Redesigning a minibinder against an HPt domain-containing protein from Actinoplanes

The target is an HPt domain-containing protein from Actinoplanes; HPt domains are best known as histidine phosphotransfer modules in bacterial signaling. The binder is a 93-residue minibinder, and its mutations are followed round by round, each set made on the best design so far, the incumbent. No one has measured binding here: every structure and every effect described is a computed prediction.

Target sequence: MTADTSPPDIKAHLPEADAIVDALPWKLGDTDAERRRARGRVASLAHQVAGLLAVGWQVEEIRTALADSPTAADAPDPAAQEKRWRSALKQARHVKREAERPPWRPSD

Starting binder sequence: QDAFAEAEVEELEYDELDDGWDTYSFMIEYKDEVYNFFLYAYGDDVQLYVYHDGKLVYIQERAKPSRSDYLRLIERYLKENGLKGAIKYLLKR

In the starting model, the binder lays its β-strands across the target's helices. That surface is rich in arginine and lysine, with small greasy patches between the charges. On strand 1, the binder's Glu10, Asp15 and Asp18 form salt bridges with the target's Arg41, Arg93 and Arg97, while Leu17 rests on Gly51. On strand 2, Trp21 covers the target's Pro7 and Pro8, and Glu29 pairs with Arg37. Strands 3 and 4 bring an aromatic cluster, Phe38, Tyr40, Tyr49 and Tyr51, around the target's His47, with Ile10 and Leu14 close by. Ile59, on strand 5, sits against Lys11.

Round 1. The mutations are Glu16Gln + Glu33Met + Phe38Val + Ile59Thr. In the incumbent, Glu16 makes a backbone hydrogen bond to the target's Arg93, Glu33 only grazes Arg36, Phe38 lies against Ser44 and His47, and Ile59 covers Lys11. The combination is predicted to yield a binder that, compared to the running best, grips the target less firmly, so the incumbent stays. The model does not place the mutant reliably, so no new contacts can be read. Loss of greasy surface at 38 and 59 may contribute, but the four changes cannot be separated.

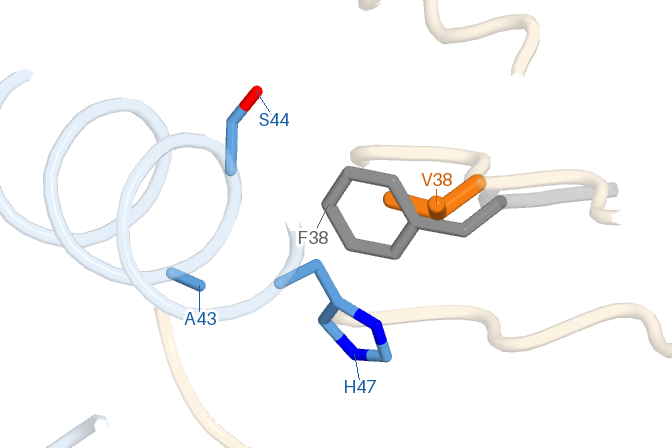
Phe38Val, old side chain in gray and new one in orange, with the target's Ala43, Ser44 and His47 in blue. Only one of the repeated predictions is pictured each time, with dashes for its possible hydrogen bonds; the text goes by what most predictions agree on, which may be fewer bonds.

Round 2. Asp32Gly changes a loop residue between strands 2 and 3. Asp32 makes a backbone hydrogen bond to the target's Arg36. Checked in silico, the mutation looks like a wash, and it is not carried forward. Gly32 keeps the same hydrogen bond, presumably because the backbone makes it and the side chain is not needed.

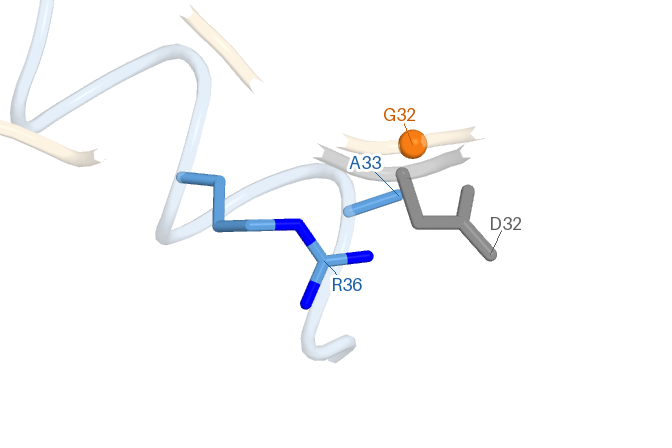
Asp32Gly, with the target's Ala33 and Arg36.

Round 3. Three mutations fall in the aromatic cluster, Phe38Tyr + Tyr40Arg + Tyr49His, and Gly54Ala joins them in a loop. Phe38 touches the target's Ser44 and His47; Tyr40 lies against Ile10 and His47 and hydrogen-bonds to His47; Tyr49 covers Ile10, Lys11, Leu14 and His47; Gly54 just reaches Arg39. Owing to these four changes, the complex is predicted to weaken greatly, and the incumbent stays. Here too the mutant cannot be placed with confidence. Arginine at 40 brings positive charge to an already positive surface, a plausible but unisolated problem.

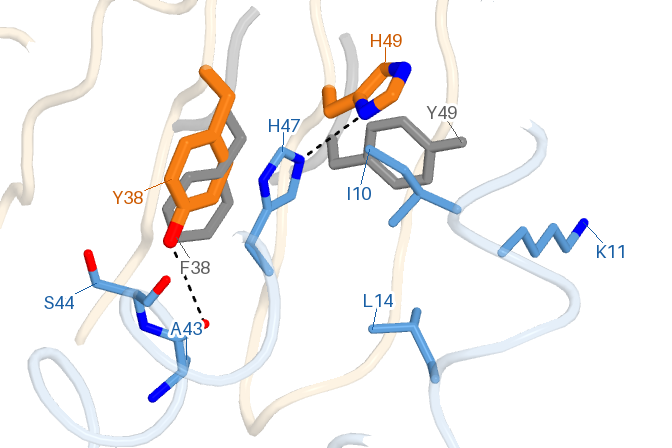
Phe38Tyr and Tyr49His, with the target's Ile10, Lys11, Leu14, Ala43, Ser44 and His47.

Round 4. Ile59Pro stands alone, on strand 5, where Ile59 rests on the target's Lys11. It yields a binder that, compared to the running best, is expected to grip the target less firmly; the incumbent stays. Pro59 keeps only a marginal touch on Lys11, and Tyr49 loses its contact with Leu14. Proline fits poorly in a β-strand, so the likely cause is a disturbed strand as well as a lost contact.

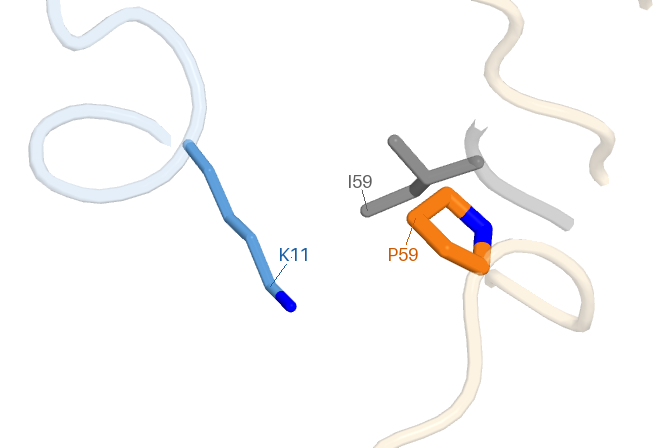
Ile59Pro, with the target's Lys11.

Round 5. The mutations are Asp15Leu + Asp18Val + Trp21Val + Val34Tyr. Asp15 pairs with the target's Arg93, Asp18 pairs with Arg97 and touches Val55, Trp21 covers Pro7 and Pro8, and Val34 lies against Arg36 and Arg37. Checked in silico, the set looks like a binder downgrade, and the incumbent stays. Leu15 now rests on Arg86, Val18 keeps Val55, Val21 keeps only Pro8, and Tyr34 adds Ala33 to its two arginines. Tyr42 gains Pro7, but Leu17 loses Gly51, Met27 loses Gly40 and Glu29 no longer lies against Arg37. The loss of two acids facing arginines probably matters, though the set does not isolate it.

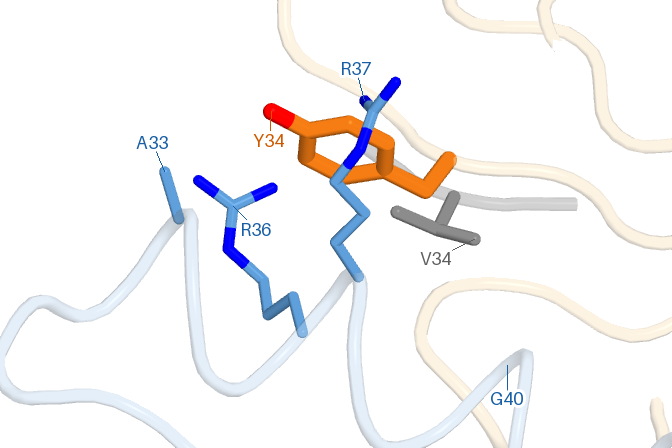
Val34Tyr, with the target's Ala33, Arg36, Arg37 and Gly40.

Round 6. The mutations are Glu13Ala + Asp18Ala + Thr23Phe + Tyr42Trp. Asp18 again contributes its salt bridge with the target's Arg97 and its contact with Val55; Glu13, Thr23 and Tyr42 have no steady contact with the target. Owing to these changes, the complex is predicted to strengthen, and all four are carried forward. Ala13 now sits on Arg86, Ala18 keeps Val55, Phe23 covers His47 and Gln48, and Trp42 covers Pro7 and Pro8. Leu12 reaches Arg41, Asp15 reaches Lys90 and Leu17 reaches Leu52, while Met27 loses Gly40. The added aromatic surface at 23 and 42 may outweigh the lost salt bridge, but credit belongs to the set.

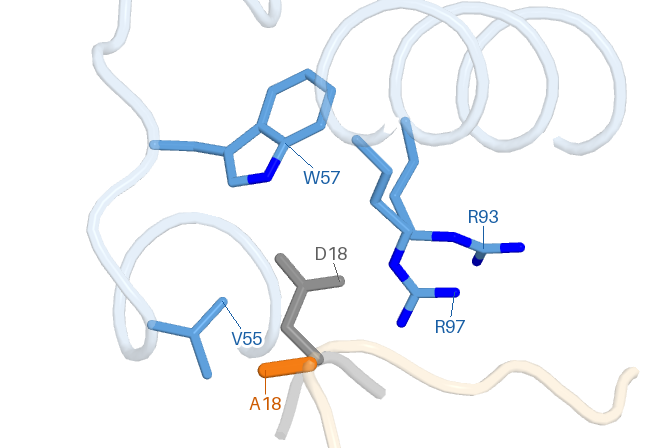
Asp18Ala, with the target's Val55, Trp57, Arg93 and Arg97.

Round 7. The mutations are Asp19Glu + Met27Tyr + Asp45Met + Asp53Arg. Asp19 grazes the target's Arg97; Met27 lightly touches Arg37, Gly40 and Arg41; Asp45 lies against Pro7; and Asp53, in a loop, rests on Arg36 and makes a backbone hydrogen bond to Arg39. The result is a binder that, compared to the running best, is predicted to grip the target far less firmly, and the incumbent stays. Glu19 and Met45 hold no steady contact, Tyr27 sits on Arg41, and Arg53 lies beside Arg36. Elsewhere, Leu12 loses Arg41, Ala13 loses Arg86, and Tyr49 loses its hydrogen bond to the backbone of Lys11. Like charges at Arg53 and Arg36 should repel, which may be part of the cost.

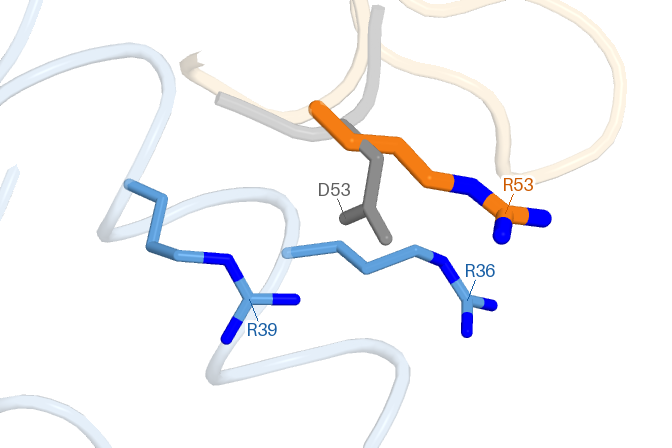
Asp53Arg, with the target's Arg36 and Arg39.

Round 8. Trp21Leu + Asp32Gly pairs a strand 2 change with the loop mutation from round 2. Trp21 covers the target's Pro7 and Pro8, and Asp32 makes its backbone hydrogen bond to Arg36. Checked in silico, the pair looks like a binder upgrade, and both mutations are carried forward. Leu21 keeps Pro8 only, Gly32 keeps its hydrogen bond, and Asp19 gains a salt bridge with Arg93, while Asp53 loses its backbone hydrogen bond to Arg39. Asp32Gly alone was neutral in the starting design, so Trp21Leu may account for much of the gain, though it was not tried alone.

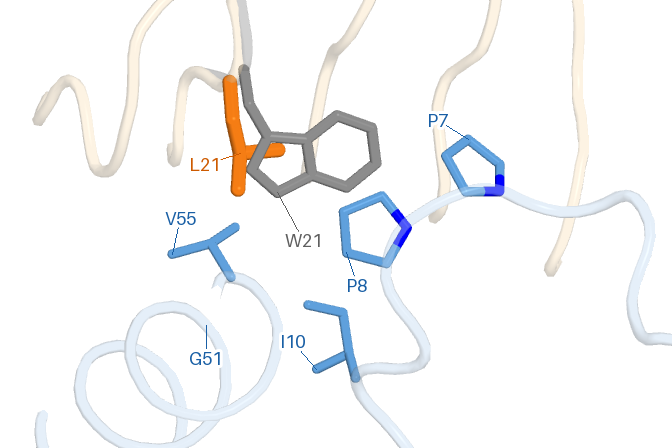
Trp21Leu, with the target's Pro7, Pro8, Ile10, Gly51 and Val55.

Round 9. Tyr40Thr is a single change in the middle of strand 3. Tyr40 lies against the target's Ile10 and His47, and its side chain hydrogen-bonds to both the side chain and the backbone of His47. Owing to this mutation, the complex is predicted to weaken, and the incumbent stays. Thr40 keeps Ile10 but loses everything at His47. Gains by Met27 on Gly40, Glu29 on Arg37 and Asp45 on Pro7 come with losses by Asp15 on Lys90, Asp19 on Arg93 and Tyr49 on Ile10. Threonine is probably too small to fill tyrosine's place.

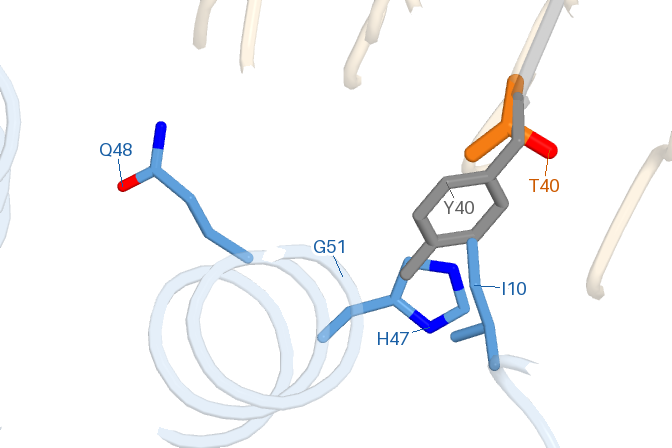
Tyr40Thr, with the target's Ile10, His47, Gln48 and Gly51.

Round 10. Asp15Glu lengthens an acidic side chain on strand 1 by one carbon. Asp15 hydrogen-bonds to the target's Gln48, forms salt bridges with Arg86 and Lys90, and lies against Lys90. The mutation yields a binder that, compared to the running best, is predicted to grip the target more firmly, and it is carried forward. Glu15 rests on Arg86, and Met27 regains Gly40. The modelled contacts are no richer than before, so they do not explain the gain.

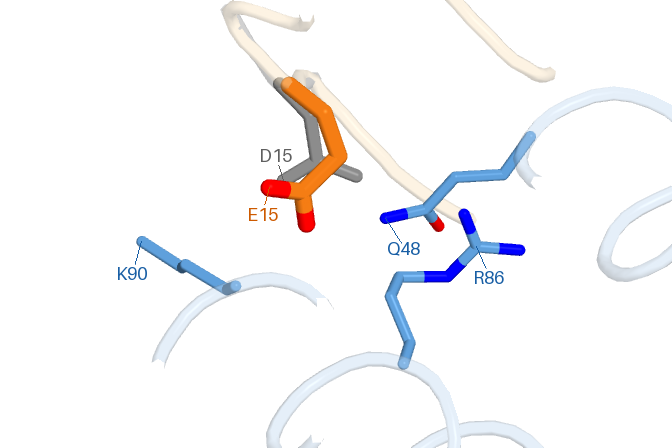
Asp15Glu, with the target's Gln48, Arg86 and Lys90.

Round 11. Tyr40Phe removes only the hydroxyl from the residue that touches the target's Ile10 and His47 and hydrogen-bonds to His47 twice. Checked in silico, it looks like a binder downgrade, and the incumbent stays. Phe40 still covers Ile10 and His47, and Leu17 gains Gln48, but both hydrogen bonds are gone. The hydroxyl therefore seems to matter in its own right.

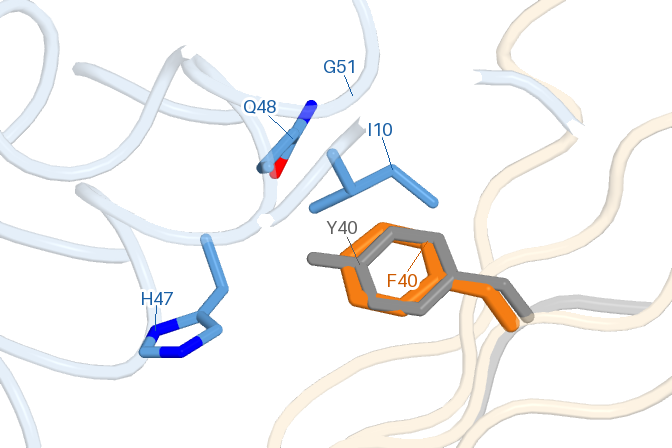
Tyr40Phe, with the target's Ile10, His47, Gln48 and Gly51.

Round 12. The mutations are Glu10Trp + Leu17Ile + Leu21Met + Trp42Asn. Glu10 pairs with the target's Arg41; Leu17 sits on Gly51 and Leu52 and makes a backbone hydrogen bond to Arg93; Leu21 touches Pro8; Trp42 covers Pro7 and Pro8. Owing to this set, the complex is predicted to weaken, and the incumbent stays. Trp10 finds no steady contact, Ile17 loses Leu52 but keeps its hydrogen bond, Met21 adds Ile10, and Asn42 merely skims the prolines. Glu15 gains a salt bridge with Arg86, Asp45 gains Pro7, and Gln47 hydrogen-bonds to the backbone of Pro8. Losing the charge at 10 and the aromatic ring at 42 may outweigh these gains.

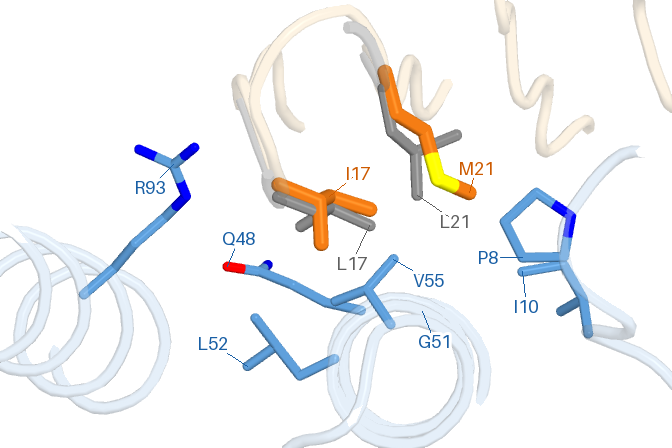
Leu17Ile and Leu21Met, with the target's Pro8, Ile10, Gln48, Gly51, Leu52, Val55 and Arg93.

Round 13. The mutations are Glu10Asp + Ala18Arg + Phe23Asn + Glu33Gln. Glu10 pairs with the target's Arg41, Ala18 sits on Val55, Phe23 covers His47 and Gln48, and Glu33 has no steady contact. Together they yield a binder that, compared to the running best, is predicted to grip the target less firmly; the incumbent stays. Asp10 keeps its salt bridge, Arg18 keeps Val55 and pairs with the target's Asp4, Gln33 just meets Arg36, and Asn23 touches nothing steadily. Glu15 gains a salt bridge with Arg86, but Leu17 loses Leu52 and its hydrogen bond to Arg93, and Ser25 loses its hydrogen bond to Ser44. Small, polar asparagine is a poor substitute for phenylalanine, which may be part of the reason.

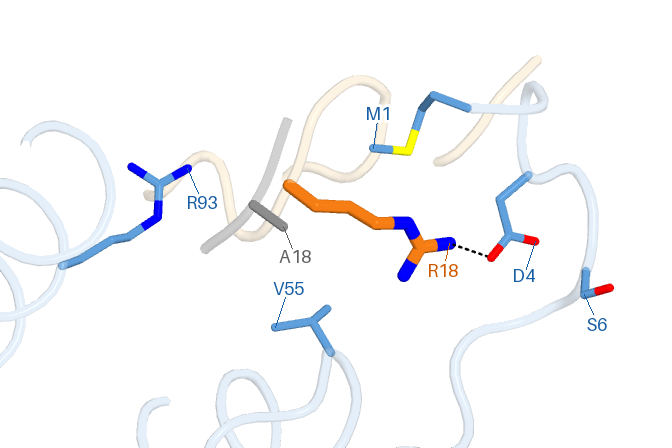
Ala18Arg, with the target's Met1, Asp4, Ser6, Val55 and Arg93.

Round 14. The mutations are Ala13Ser + Ala18Gly + Leu21Tyr + Phe23Tyr. Ala13 rests on the target's Arg86, Ala18 on Val55, Leu21 on Pro8, and Phe23 on His47 and Gln48. Checked in silico, the set looks like a severe binder downgrade, and the incumbent stays. Ser13 has no steady contact, Gly18 has only a faint one with Arg93, Tyr21 adds Ile10 to Pro8, and Tyr23 keeps His47 alone. Leu17 loses Leu52, Asp19 loses its salt bridge with Arg97, and Ser25 loses Ser44. The losses are spread along strands 1 and 2, and no single change can be blamed.

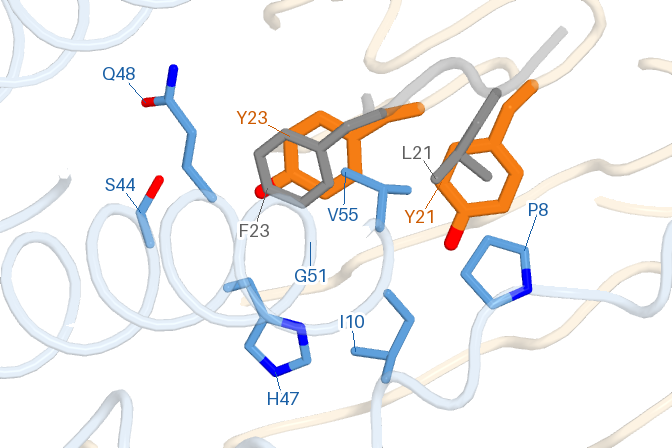
Leu21Tyr and Phe23Tyr, with the target's Pro8, Ile10, Ser44, His47, Gln48, Gly51 and Val55.

Round 15. Tyr40Phe returns, now with Leu78Val in helix 1. Tyr40 has the same contacts with the target's Ile10 and His47 as in round 11, and Leu78 has no steady contact. Owing to the pair, the complex is predicted to weaken, and the incumbent stays. Phe40 again keeps its greasy contacts and loses both hydrogen bonds; Val78 still touches nothing, while Glu15 gains a salt bridge with Arg86 and Leu17 gains Gln48. The result fits the earlier inference that the hydroxyl at 40 matters.

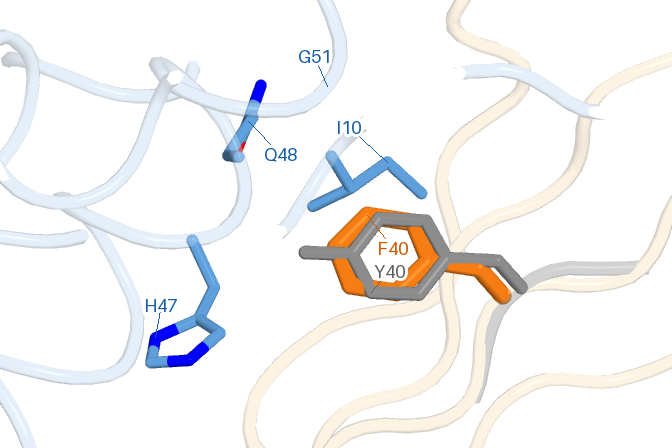
Tyr40Phe, with the target's Ile10, His47, Gln48 and Gly51.

Round 16. Leu12Tyr + Gly32Asp combines a strand 1 change with a return to the starting loop residue. Leu12 rests on the target's Arg41, and Gly32 makes its backbone hydrogen bond to Arg36. The pair yields a binder that, compared to the running best, is predicted to grip the target less firmly, so the incumbent stays. Tyr12 has no steady contact, while Asp32 keeps the hydrogen bond. Glu15 gains a salt bridge with Arg86, but Met27 loses Gly40 and Asn36 loses its hydrogen bond to the Gly40 backbone. The bulkier tyrosine may fit poorly at 12, though the pair leaves this unproven.

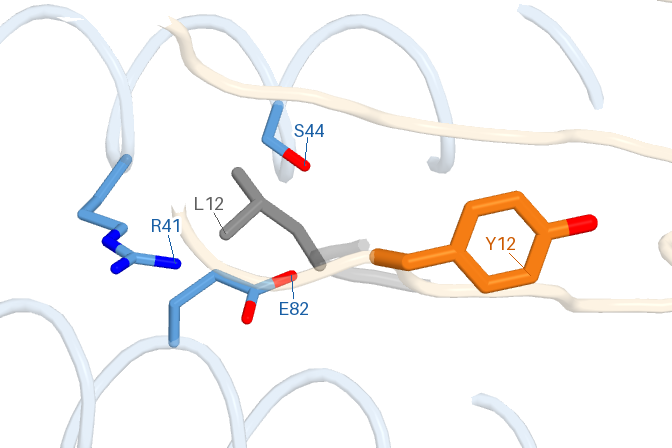
Leu12Tyr, with the target's Arg41, Ser44 and Glu82.

Round 17. The mutations are Leu17Asn + Val34Thr. Leu17 sits on the target's Gly51 and Leu52 and makes a backbone hydrogen bond to Arg93; Val34 lies against Arg36 and Arg37. Checked in silico, the pair looks like a large binder downgrade, and the incumbent stays. Neither new residue holds a steady contact. Glu15 pairs with Arg93, Leu21 reaches Val55 and Glu29 lies against Arg37, but Ala18 loses Val55, Asp19 loses Arg97 and Met27 loses Gly40. Both mutations swap a greasy side chain for a polar one, which probably weakens the hold on this surface.

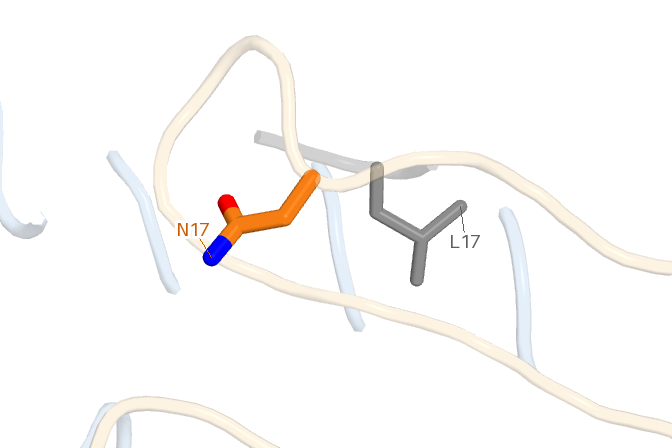
Leu17Asn, with the old binder laid onto the new model; no target residue is close enough to be drawn.

Round 18. The mutations are Glu15Ile + Glu16Asp + Glu29Phe + Tyr49Glu. Glu15 rests on the target's Arg86; Glu16 pairs with Arg93, lies against it and makes a backbone hydrogen bond to it; Glu29 pairs with Arg37; Tyr49 covers Ile10, Leu14 and His47 and hydrogen-bonds to the backbone of Lys11. Owing to these changes, the complex is predicted to weaken greatly, and the incumbent stays. Ile15 moves to Gln48, Asp16 pairs with Arg93 and Arg97, Phe29 lies on Arg37, and Glu49 has only slight contact with Lys11 and His47. Glu8 gains a salt bridge with Arg37, but Val34 loses Arg37, and Tyr40 loses both its packing against His47 and its hydrogen bond to that residue's backbone. Glutamate cannot supply tyrosine's aromatic surface at 49, a likely contributor.

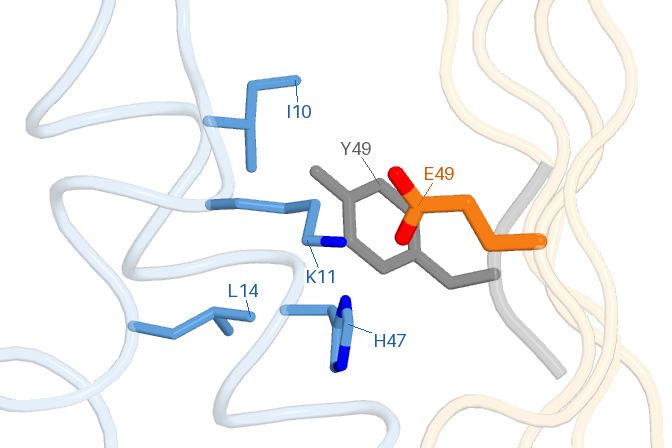
Tyr49Glu, with the target's Ile10, Lys11, Leu14 and His47.

The best design overall is therefore the incumbent from round 10, which carries Glu13Ala, Asp15Glu, Asp18Ala, Trp21Leu, Thr23Phe, Asp32Gly and Tyr42Trp. It is predicted to bind far better than the starting design.

Final binder sequence: QDAFAEAEVEELAYEELADGLDFYSFMIEYKGEVYNFFLYAWGDDVQLYVYHDGKLVYIQERAKPSRSDYLRLIERYLKENGLKGAIKYLLKR

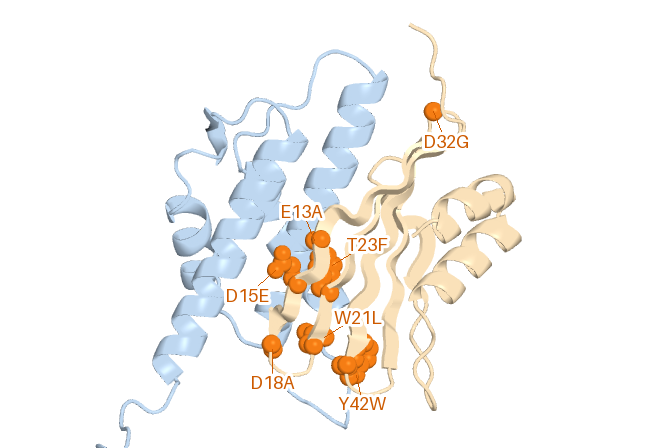
The whole final complex, target in pale blue and binder in pale orange, with the side chains that differ from the start as orange spheres.

What this target wants from a binder, as far as the predictions go, is an aromatic center with acids around it. The clearest position is 40: tyrosine is favored there, since threonine and phenylalanine each lower predicted binding on their own. Its ring covers the target's Ile10 and His47, and its hydroxyl adds hydrogen bonds. Tyr49 and Phe38 appear to support the same center, but their replacements were tried only in sets.

Around that center, the predictions favor acids facing the target's arginines: Glu10 at Arg41, Glu16 and Asp19 at Arg93, and Glu29 at Arg37. At 15, glutamate beats aspartate on its own, for reasons the contacts do not show. Not every acid is needed, since Asp18Ala belongs to a set that improved.

Greasy side chains suit the patches in between: leucine at 17 for Gly51 and Leu52, valine at 34 beside Arg36 and Arg37, leucine at 21 for Pro8, phenylalanine at 23 for His47 and Gln48, tryptophan at 42 for Pro7 and Pro8, and a small alanine at 18 against Val55. These preferences rest on combined mutations and remain tentative. At 59, isoleucine is favored over proline, which does harm by itself. At 32, the backbone does the work, and glycine alone matches aspartate.

The predictions advise against proline in the strand at 59 and against trimming or swapping Tyr40. With less certainty, they also advise against polar residues at 17, 23, 34 and 42, and against added positive charge at 40 or 53, where the target is already positive.